Minibinder design against an actinomycete type 12 methyltransferase

The starting design was a helical minibinder of 93 residues, modelled with its first two helices lying against the target, methyltransferase type 12 from Actinomycetes.

Target sequence: MLAEAMVHVGRRLVRNYPPLGREYFARRVWNGFRYDTSSLGGPEIRDNEQRVVDLITQYGQDAGRTLEFGCGPGVYLEAVATHTPVPEIVGVDVSAKTLEVARRRVNDDSRLRLVNGDFWADLELGKADVVICANAIHHLGRVRDVIERLMSFVRPGGVLIGNVWTMDHYHEYQRNVHGEMRHLGRSALFLANAMLLRASDGRVHWGSYRSQILYAKEVDEVLRGVGHEVLYRSNTRYLSGFAVRR

Starting binder sequence: HRHDDDDDERIEEILVAIFEFLLPIFSAASSSSSDREEFLEFIDEFLDDIRDLFKRAGISREALKKLFREFLSVVRSHNDPDLEDLVRRFINR

Backbone model:
């Protein structure tokens, strides 16, 4: 109840300000311990991970190049390397420390290139036959804007594979992963950030992704508006998953 | 840009009010020894986040120390030596 109220109020306070998630994401990754790669979820989280792996396997067989944004410690890069014959795999993340984990996870596969960079920067990556962005979209910016930019990296006839956390059961998930105390504290920090942003007219803040999390119904609306064929759609308890052909 | 001491003072006032409002709530949620450790870790993270925020915003170390002294005043009413020591550590940095 209290955490729900704080997040609700905070989201309303900042709704008219530019998306701030990218700065928050970069700072939390820099702090290291808060960007935890543990597969802490129960069966629901493992099921969602498997759904992404299945899509990679299904759509990656003929790819000349696969690109993942927000690759983190390389769970899906490993799936690409293991389940597809693609000759070039590119992983992008803002954290050099996390990319070292990714390199080790994929056993220094010679097909793998890791790029330390900001999603919104010009990294001269080129296009790919399969583009992946999973568990990262709401951290990068507004979901619609992130998906539009992701599609710009997809070659004609290629596929975007992704998922995004949804608001529908957000508080339940946060309590399950972090515990009641941490969830309350993280909700309080979000409210504080929202109040500082409002009081300073956008000058003082440390970012926030919570205003960028959509309800599953809203993700459906975004995907209907992309102007490309939706090959796969799922709405699970915590995540919306999709594959979109360019 | 010069946003004078008035802006910094307003930010300070907001943060003190938030801290004063939230501290009893977190304290009440901290009923077991593991909850207690998580509470202190949360407060440590909160103070560290504020320090990083002020550094990024170009707000002076003196303003930050003033804020943490105000936090210390709030904490003293809670008779909590571990929490008091924690806040003092950030003042002395």
């Amino acid at each position: 109840m209290l955490a729900e109220a704080m997040v609700h109020v905070g989201r309303r306070l900042v709704r008219n300000y530019p998306p701030l998630g990218r700065e928050y994401f970069a700072r939390r990754v820099w702090n290291g311990f808060r960007y935890d790669t543990s597969s802490l979820g129960g069966p629901e989280i493992r099921d969602n991970e498997q759904r992404v792996v299945d899509l990679i396997t299904q759509y990656g067989q003929d790819a000349g190049r696969t690109l993942e944004f927000g690759c983190g410690p390389g769970v899906y890069l490993e799936a690409v390397a293991t389940h597809t014959p693609v000759p070039e795999i590119v992983g992008v993340d803002v954290s050099a420390k996390t990319l070292e984990v990714a390199r080790r996870r994929v056993n220094d596969d010679s097909r793998l290139r890791l790029v330390n960079g900001d999603f919104w920067a010009d990294l001269e990556l080129g296009k790919a036959d399969v583009v992946i962005c999973a568990n990262a979209i709401h951290h990068l910016g507004r979901v619609r804007d992130v998906i539009e930019r992701l599609m710009s990296f997809v070659r004609p006839g290629g596929v975007l594979i992704g998922n995004v956390w949804t608001m529908d059961h957000y508080h339940e998930y946060q309590r399950n992963v972090h515990g009641e105390m941490r969830h309350l504290g993280r909700s309080a920090l979000f409210l504080a950030n929202a109040m500082l942003l409002r009081a300073s007219d956008g000058r003082v803040h440390w970012g926030s992704y919570r205003s960028q999390i959509l309800y599953a119904k809203e993700v459906d609306e975004v995907l209907r508006g992309v102007g490309h064929e939706v090959l796969y759609r799922s709405n699970t308890r915590y995540l919306s998953g999709f594959a979109v052909r360019r | 840009h010069r946003h004078d001491d008035d802006d910094d003072e307003r930010i300070e006032e907001i943060l003190v009010a938030i801290f004063e409002f939230l501290l009893p709530i977190f304290s009440a949620a901290s009923s077991s020894s593991s909850d207690r450790e998580e509470f202190l870790e949360f407060i440590d993270e909160f103070l560290d986040d504020i320090r990083d925020l002020f550094k990024r915003a170009g707000i002076s170390r003196e303003a930050l120390k003033k804020l943490f002294r105000e936090f210390l005043s709030v904490v003293r009413s809670h008779n909590d030596p571990d929490l008091e020591d924690l806040v003092r550590r950030f003042i002395n940095r």

On binder helix 1, I11, I14, L15 and I18 covered a hydrophobic patch formed by target A192, L196 and V204. On helix 2, F42 and F46 met target L189, L53 rested on the target loop from V204 to W206, and acidic side chains paired with target R28 and R182. All structures and effects described here were computed, not measured, and real binding may differ.

Step 1. R2G+D7E changed binder R2, which had no lasting contact, and D7, which grazed target R203. Per the model, binding moved upward from the start, and this variant became the current lead. E7 lay against target S200 and formed a salt bridge with R203, while G2 stayed free. The extra methylene of glutamate probably brought the charge within reach, though neither change was tested alone.

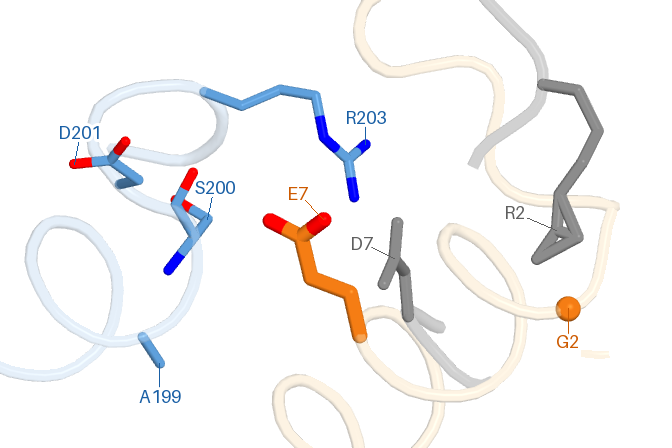
D7E and R2G with target A199, S200, D201 and R203, showing old side chains in gray, new ones in orange and target residues in blue. Each close-up shows one of several predicted models, with close polar atoms joined by dashes; the text counts only contacts that most of the models share.

Step 2. L15N+L22K replaced binder leucines that sat on target L196 and A188, respectively. Owing to these changes, the predicted complex weakened greatly, and both were dropped. The binder could no longer be placed reliably. An amide and a charged amine are costly to bury against nonpolar side chains, which may explain the loss.

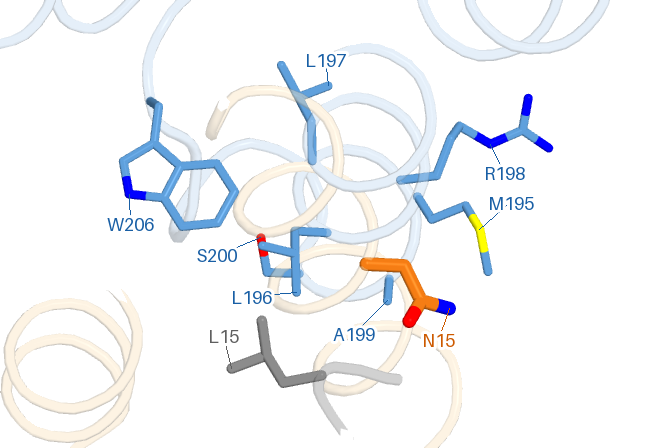
L15N, overlaid on the earlier design's pose, with target M195, L196, A199 and W206.

Step 3. I11V+L83V shortened binder I11, which touched target L196 and V204, and L83, which lay off the interface in helix 4. Introducing the pair was predicted to leave binding about the same, and the current lead was retained. V11 kept the same partners, suggesting that this position could spare a methyl group. Elsewhere, binder D49 lost a salt bridge to target R27.

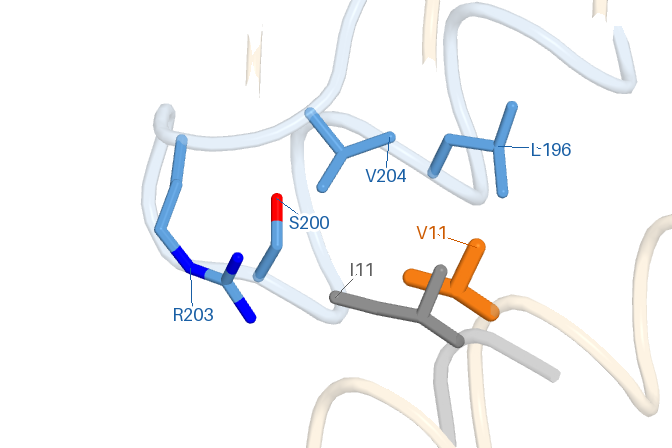
I11V beside target L196, S200, R203 and V204.

Step 4. E7Q+F46L+D49Y altered binder E7, paired with target R203; F46, resting on target L189; and D49, which bridged target R27 and R28 and touched W206. With these changes, the binder was predicted to hold far less tightly, and none was kept. Its position on the target became uncertain. Removing negative charges that faced arginines and shrinking an aromatic side chain could each have contributed.

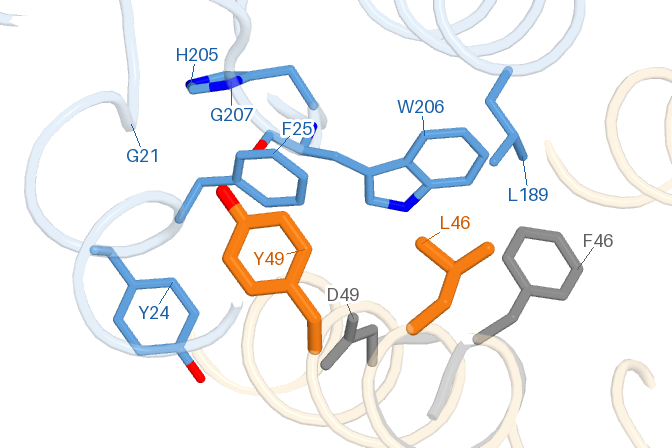
D49Y and F46L among target Y24, F25, L189, H205 and W206.

Step 5. R56A+E70R changed binder R56, which by then only brushed target Y24, and E70, which had no regular target partner. Modelled binding rose, and the pair joined the current lead. Neither new residue held a contact, and binder D49 lost its salt bridge to target R27, so the contacts did not explain the gain. Relief of charge repulsion was one possibility, since R56 had been near target R27 in the starting design.

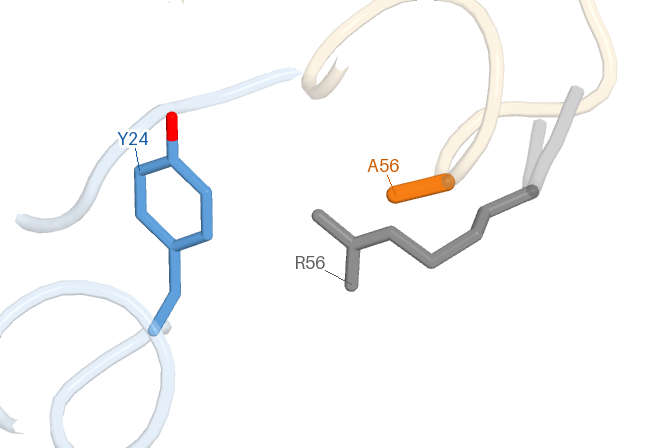
R56A with target Y24.

Step 6. D52Y+I59V replaced binder D52, salt-bridged to target R28, and I59, a loop residue outside the interface. The computed complex became much weaker as a result, and the current lead stood. No dependable binding arrangement emerged. Trading a carboxylate for a bulky neutral ring beside an arginine seemed the likelier cause, although an effect of V59 on the fold could not be excluded.

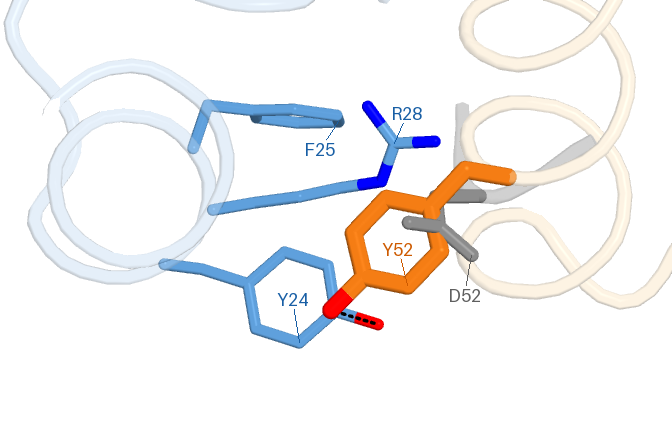
D52Y near target Y24, F25 and R28.

Step 7. I14Y+L53I changed binder I14, which covered target A192, M195 and L196, and L53, which nestled against target V204, H205 and W206. Introducing them lowered predicted binding sharply, so they were discarded. The model could not settle on a placement. Tyrosine may have been too large for its site, and isoleucine, which branches closer to the backbone than leucine, may have fitted the target loop poorly.

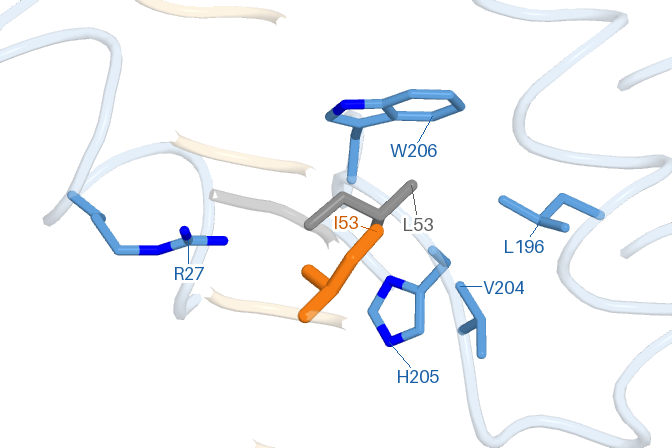
L53I with target R27, L196, V204, H205 and W206.

Step 8. L22N+F42R+F46L altered binder L22, on target A188; F42, on target G185 and L189; and F46, also on L189. With this set, the binder appeared in the model to bind far less tightly, and the current lead was unchanged. The new contacts could not be read with confidence. Glycine and alanine leave a shallow surface on a helix, which large nonpolar side chains probably covered better than polar or smaller ones.

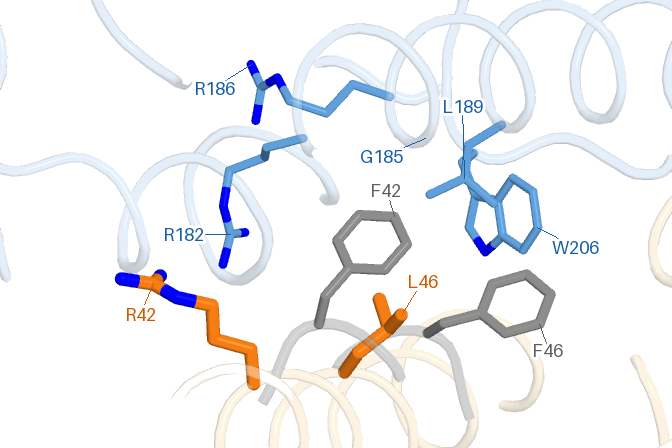
F42R and F46L, superimposed on the earlier design's pose, with target R182, G185, R186 and L189.

Step 9. I18M+D52H changed binder I18, which touched target A192, and D52, the partner of target R28. Per the model, binding moved downward, and the pair was set aside. M18 reached target L189 as well as A192, but H52 merely skimmed target R27 and made no bridge to R28. The lost charge pair may have outweighed any benefit from the longer methionine.

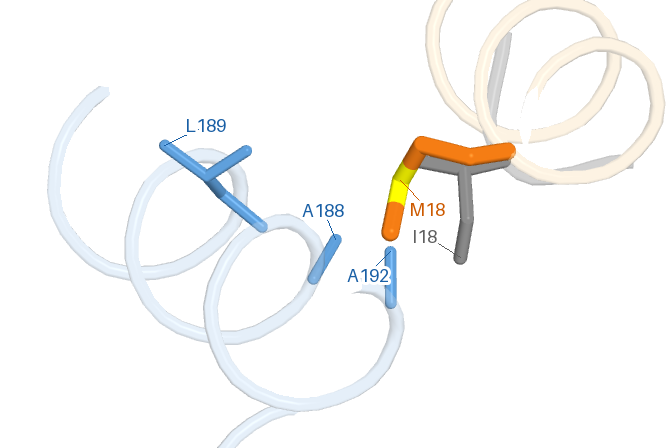
I18M facing target A188, L189 and A192.

Step 10. F26M+A57D replaced binder F26, against target M181, and A57, which touched target V204 and made a backbone hydrogen bond to R203. Owing to the pair, the modelled complex weakened severely, and neither was carried forward. No trustworthy pose remained. Aspartate may have been unwelcome beside a nonpolar valine, and flexible methionine may have been a poor substitute for the ring.

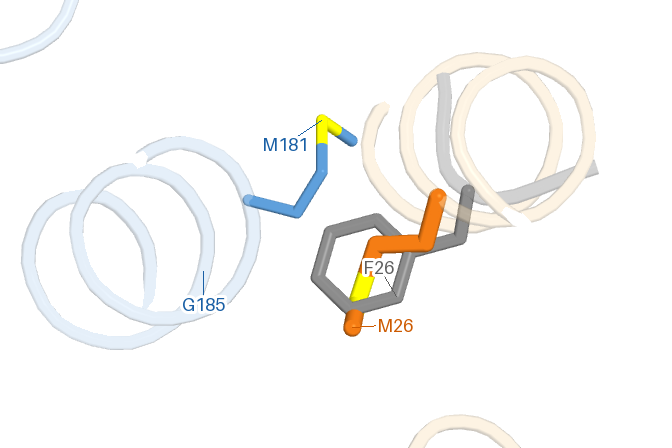
F26M, placed on the earlier design's pose, with target M181 and G185.

Step 11. E7K+I14L changed binder E7, which met target S200 and R203, and I14, over target A192, M195 and L196. Introducing both was expected to cut binding steeply, and the current lead stayed. The docking was unresolved. Lysine would put a positive charge beside target R203, making repulsion a plausible cause, though the altered shape at binder position 14 might also have mattered.

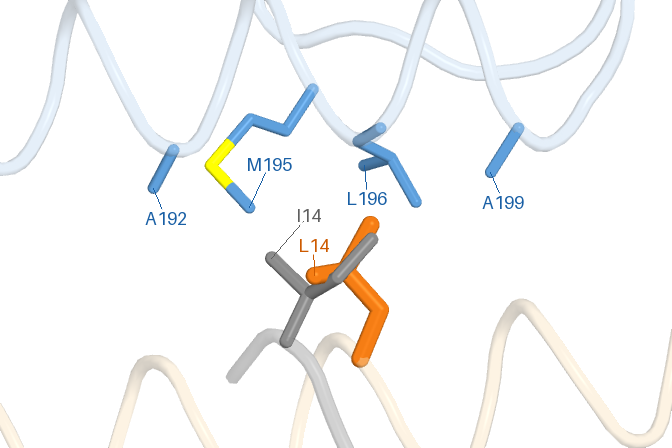
I14L over target A192, M195, L196 and A199.

Step 12. R10L+I11P+L53A altered binder R10, hydrogen-bonded to the backbone of target A199; I11, on target L196 and V204; and L53, on the target loop. With these, the binder's predicted hold was far looser, and all were dropped. Its placement was doubtful. Leucine's side chain cannot donate a hydrogen bond, proline tends to break helices, and alanine fills little space, so any of them could have been responsible.

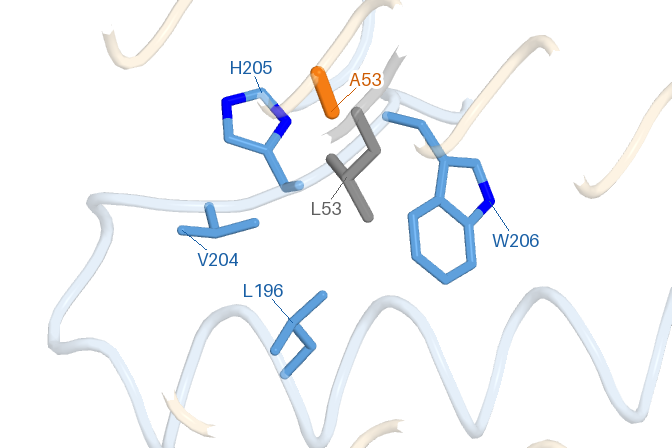
L53A opposite target L196, V204, H205 and W206.

Step 13. F42S+L53S put serine in place of binder F42, on target G185 and L189, and L53, on target V204 to W206. Computed binding fell far below that of the current lead, which was kept. No convincing complex formed in the model. Small polar side chains probably deprived binder helix 2 of hydrophobic support at both sites.

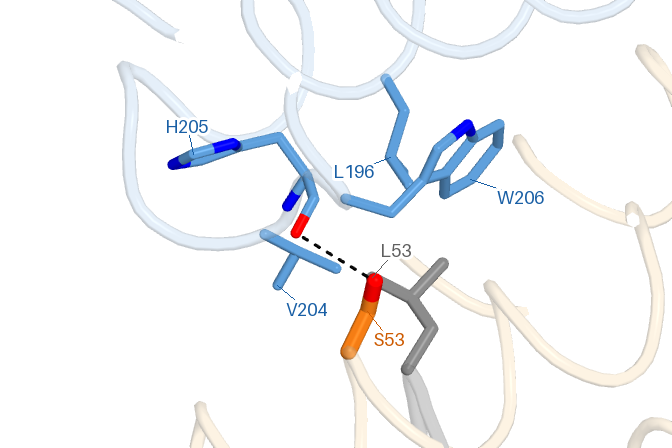
L53S beside target L196, V204, H205 and W206.

Step 14. L15M+I18V changed binder L15, against target L196, and I18, against target A192. The predicted complex weakened as a result, and the pair was not adopted. The pose was too uncertain for contacts to explain why. Both replacements were nonpolar, which hinted that hydrophobicity alone was not enough along this face of helix 1.

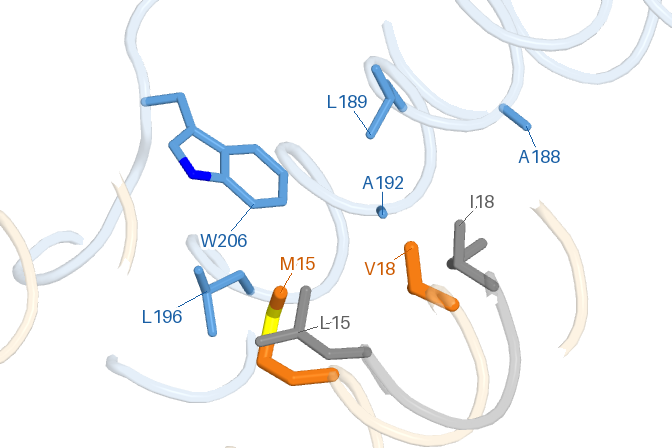
L15M and I18V with target A188, L189, A192, L196 and W206.

Step 15. R10M+A29E+L53V altered binder R10, bonded to the backbone of target A199; A29, touching target M181; and L53, on the target loop. Introducing them greatly reduced modelled binding, leaving the current lead in place. The binder had no well-defined position. A lost hydrogen bond, a charge beside methionine and the shorter reach of valine were all candidate causes.

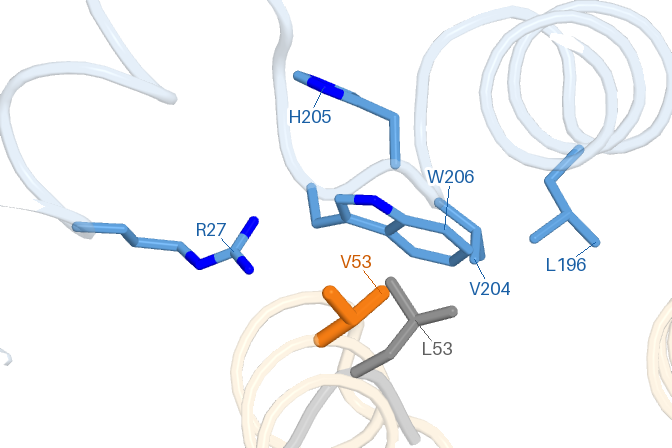
L53V near target R27, L196, V204, H205 and W206.

Step 16. I14N+E38P+F42Y+D52G changed binder I14 and F42, both lying on the target helix, and E38 and D52, salt-bridged to target R182 and R28, respectively. With this combination, the binder appeared far more weakly bound in the prediction, and nothing was kept. No reliable interface could be described. Both acids were gone and nonpolar sites had gained polar groups, while proline and glycine may also have destabilized binder helix 2.

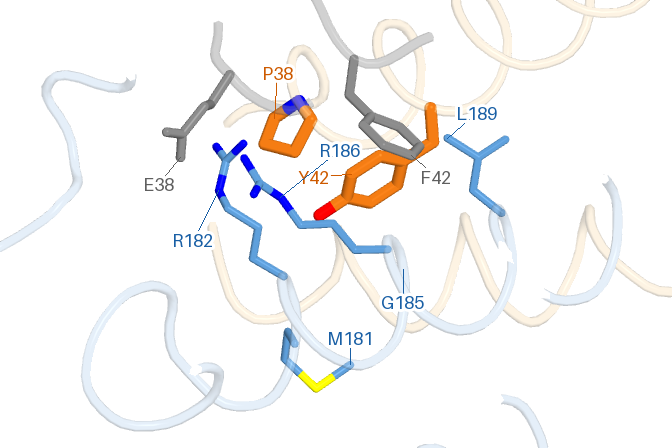
F42Y and E38P with target M181, R182, G185, R186 and L189.

Step 17. H3F+I18T+A63S changed binder I18, on target A192, along with H3 and A63, neither of which held a contact in the current lead. Per the model, binding moved upward, and all three were carried forward. F3 lay against target R203 and V204, T18 still met target A192, and S63 stayed clear. The added ring may have supplied the gain, with threonine simply tolerated, but the effects were not separated.

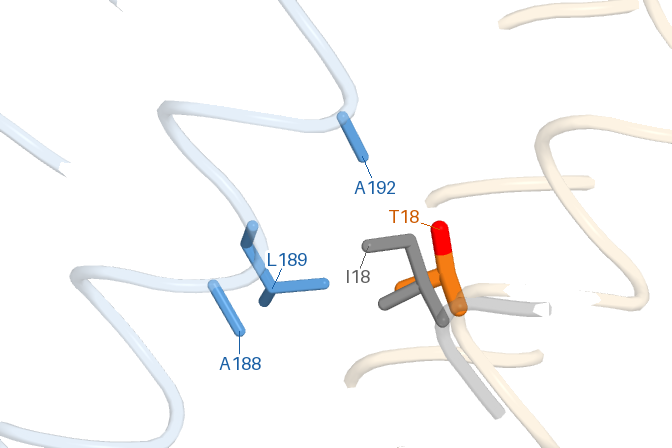
I18T beside target A188, L189 and A192.

Step 18. P24Y+A29Y+S30A+A57F replaced binder P24 and S30, which lacked lasting contacts, and A29 and A57, which lightly touched target M181 and V204, respectively. Owing to these changes, the predicted complex strengthened, and the variant became the current lead. Y29 spread over target E180, M181 and L184, and F57 covered target R203 and V204. Binder A30 grazed target M181, while binder Y24 found no consistent partner. The rings plausibly filled space at opposite ends of the interface, and removing proline may have steadied helix 1.

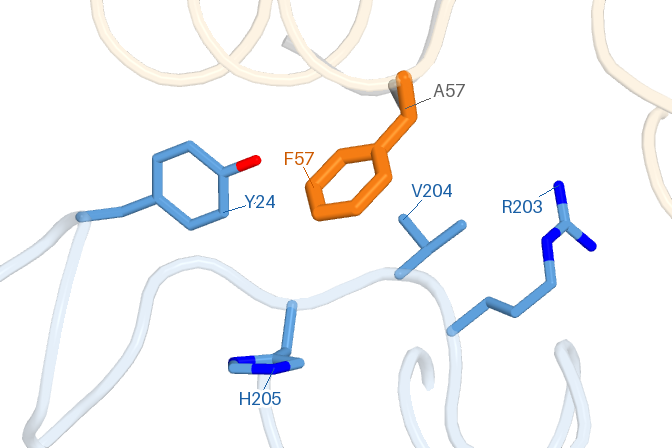
A57F with target Y24, R203, V204 and H205.

The best design overall came from step 18 and was predicted to bind far better than the start, with a confidently modelled interface. It carried R2G+H3F+D7E+I18T+P24Y+A29Y+S30A+R56A+A57F+A63S+E70R.

Final binder sequence: HGFDDDEDERIEEILVATFEFLLYIFSAYASSSSDREEFLEFIDEFLDDIRDLFKAFGISRESLKKLFRRFLSVVRSHNDPDLEDLVRRFINR

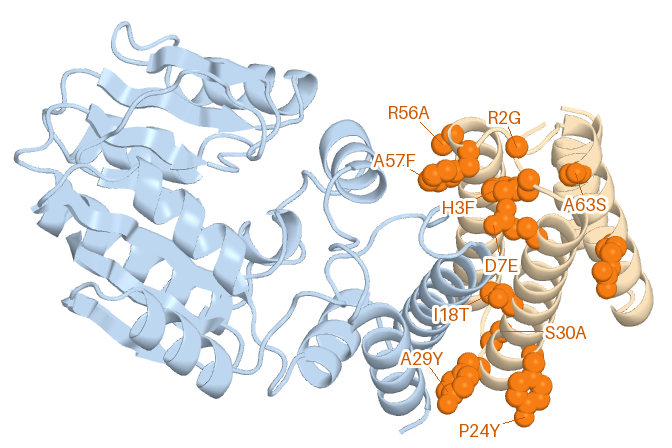
The whole final complex, with the target in pale blue, the binder in pale orange and side chains that differ from the start as orange spheres.

The predictions favored a nonpolar core, with binder I11, I14 and L15 around target L196, binder F42 and F46 over target L189, and binder L53 against target V204 to W206. Valine was tolerated at binder position 11, and threonine at 18. Around that core they favored acids facing arginines: binder E7 with target R203, binder E38 and E45 with target R182, and binder D48, D49 and D52 with target R28. Binder R10 added a hydrogen bond to the backbone of target A199, and aromatic rings at binder positions 3, 29 and 57 accompanied gains at the edges.

Because changes always came in groups, the case for any single position remained an inference. Taken together, the predictions argued against removing or reversing the interface acids, putting polar side chains at binder positions 14, 15, 22 or 42, replacing L53 even with a close relative, and placing proline in either contacting helix.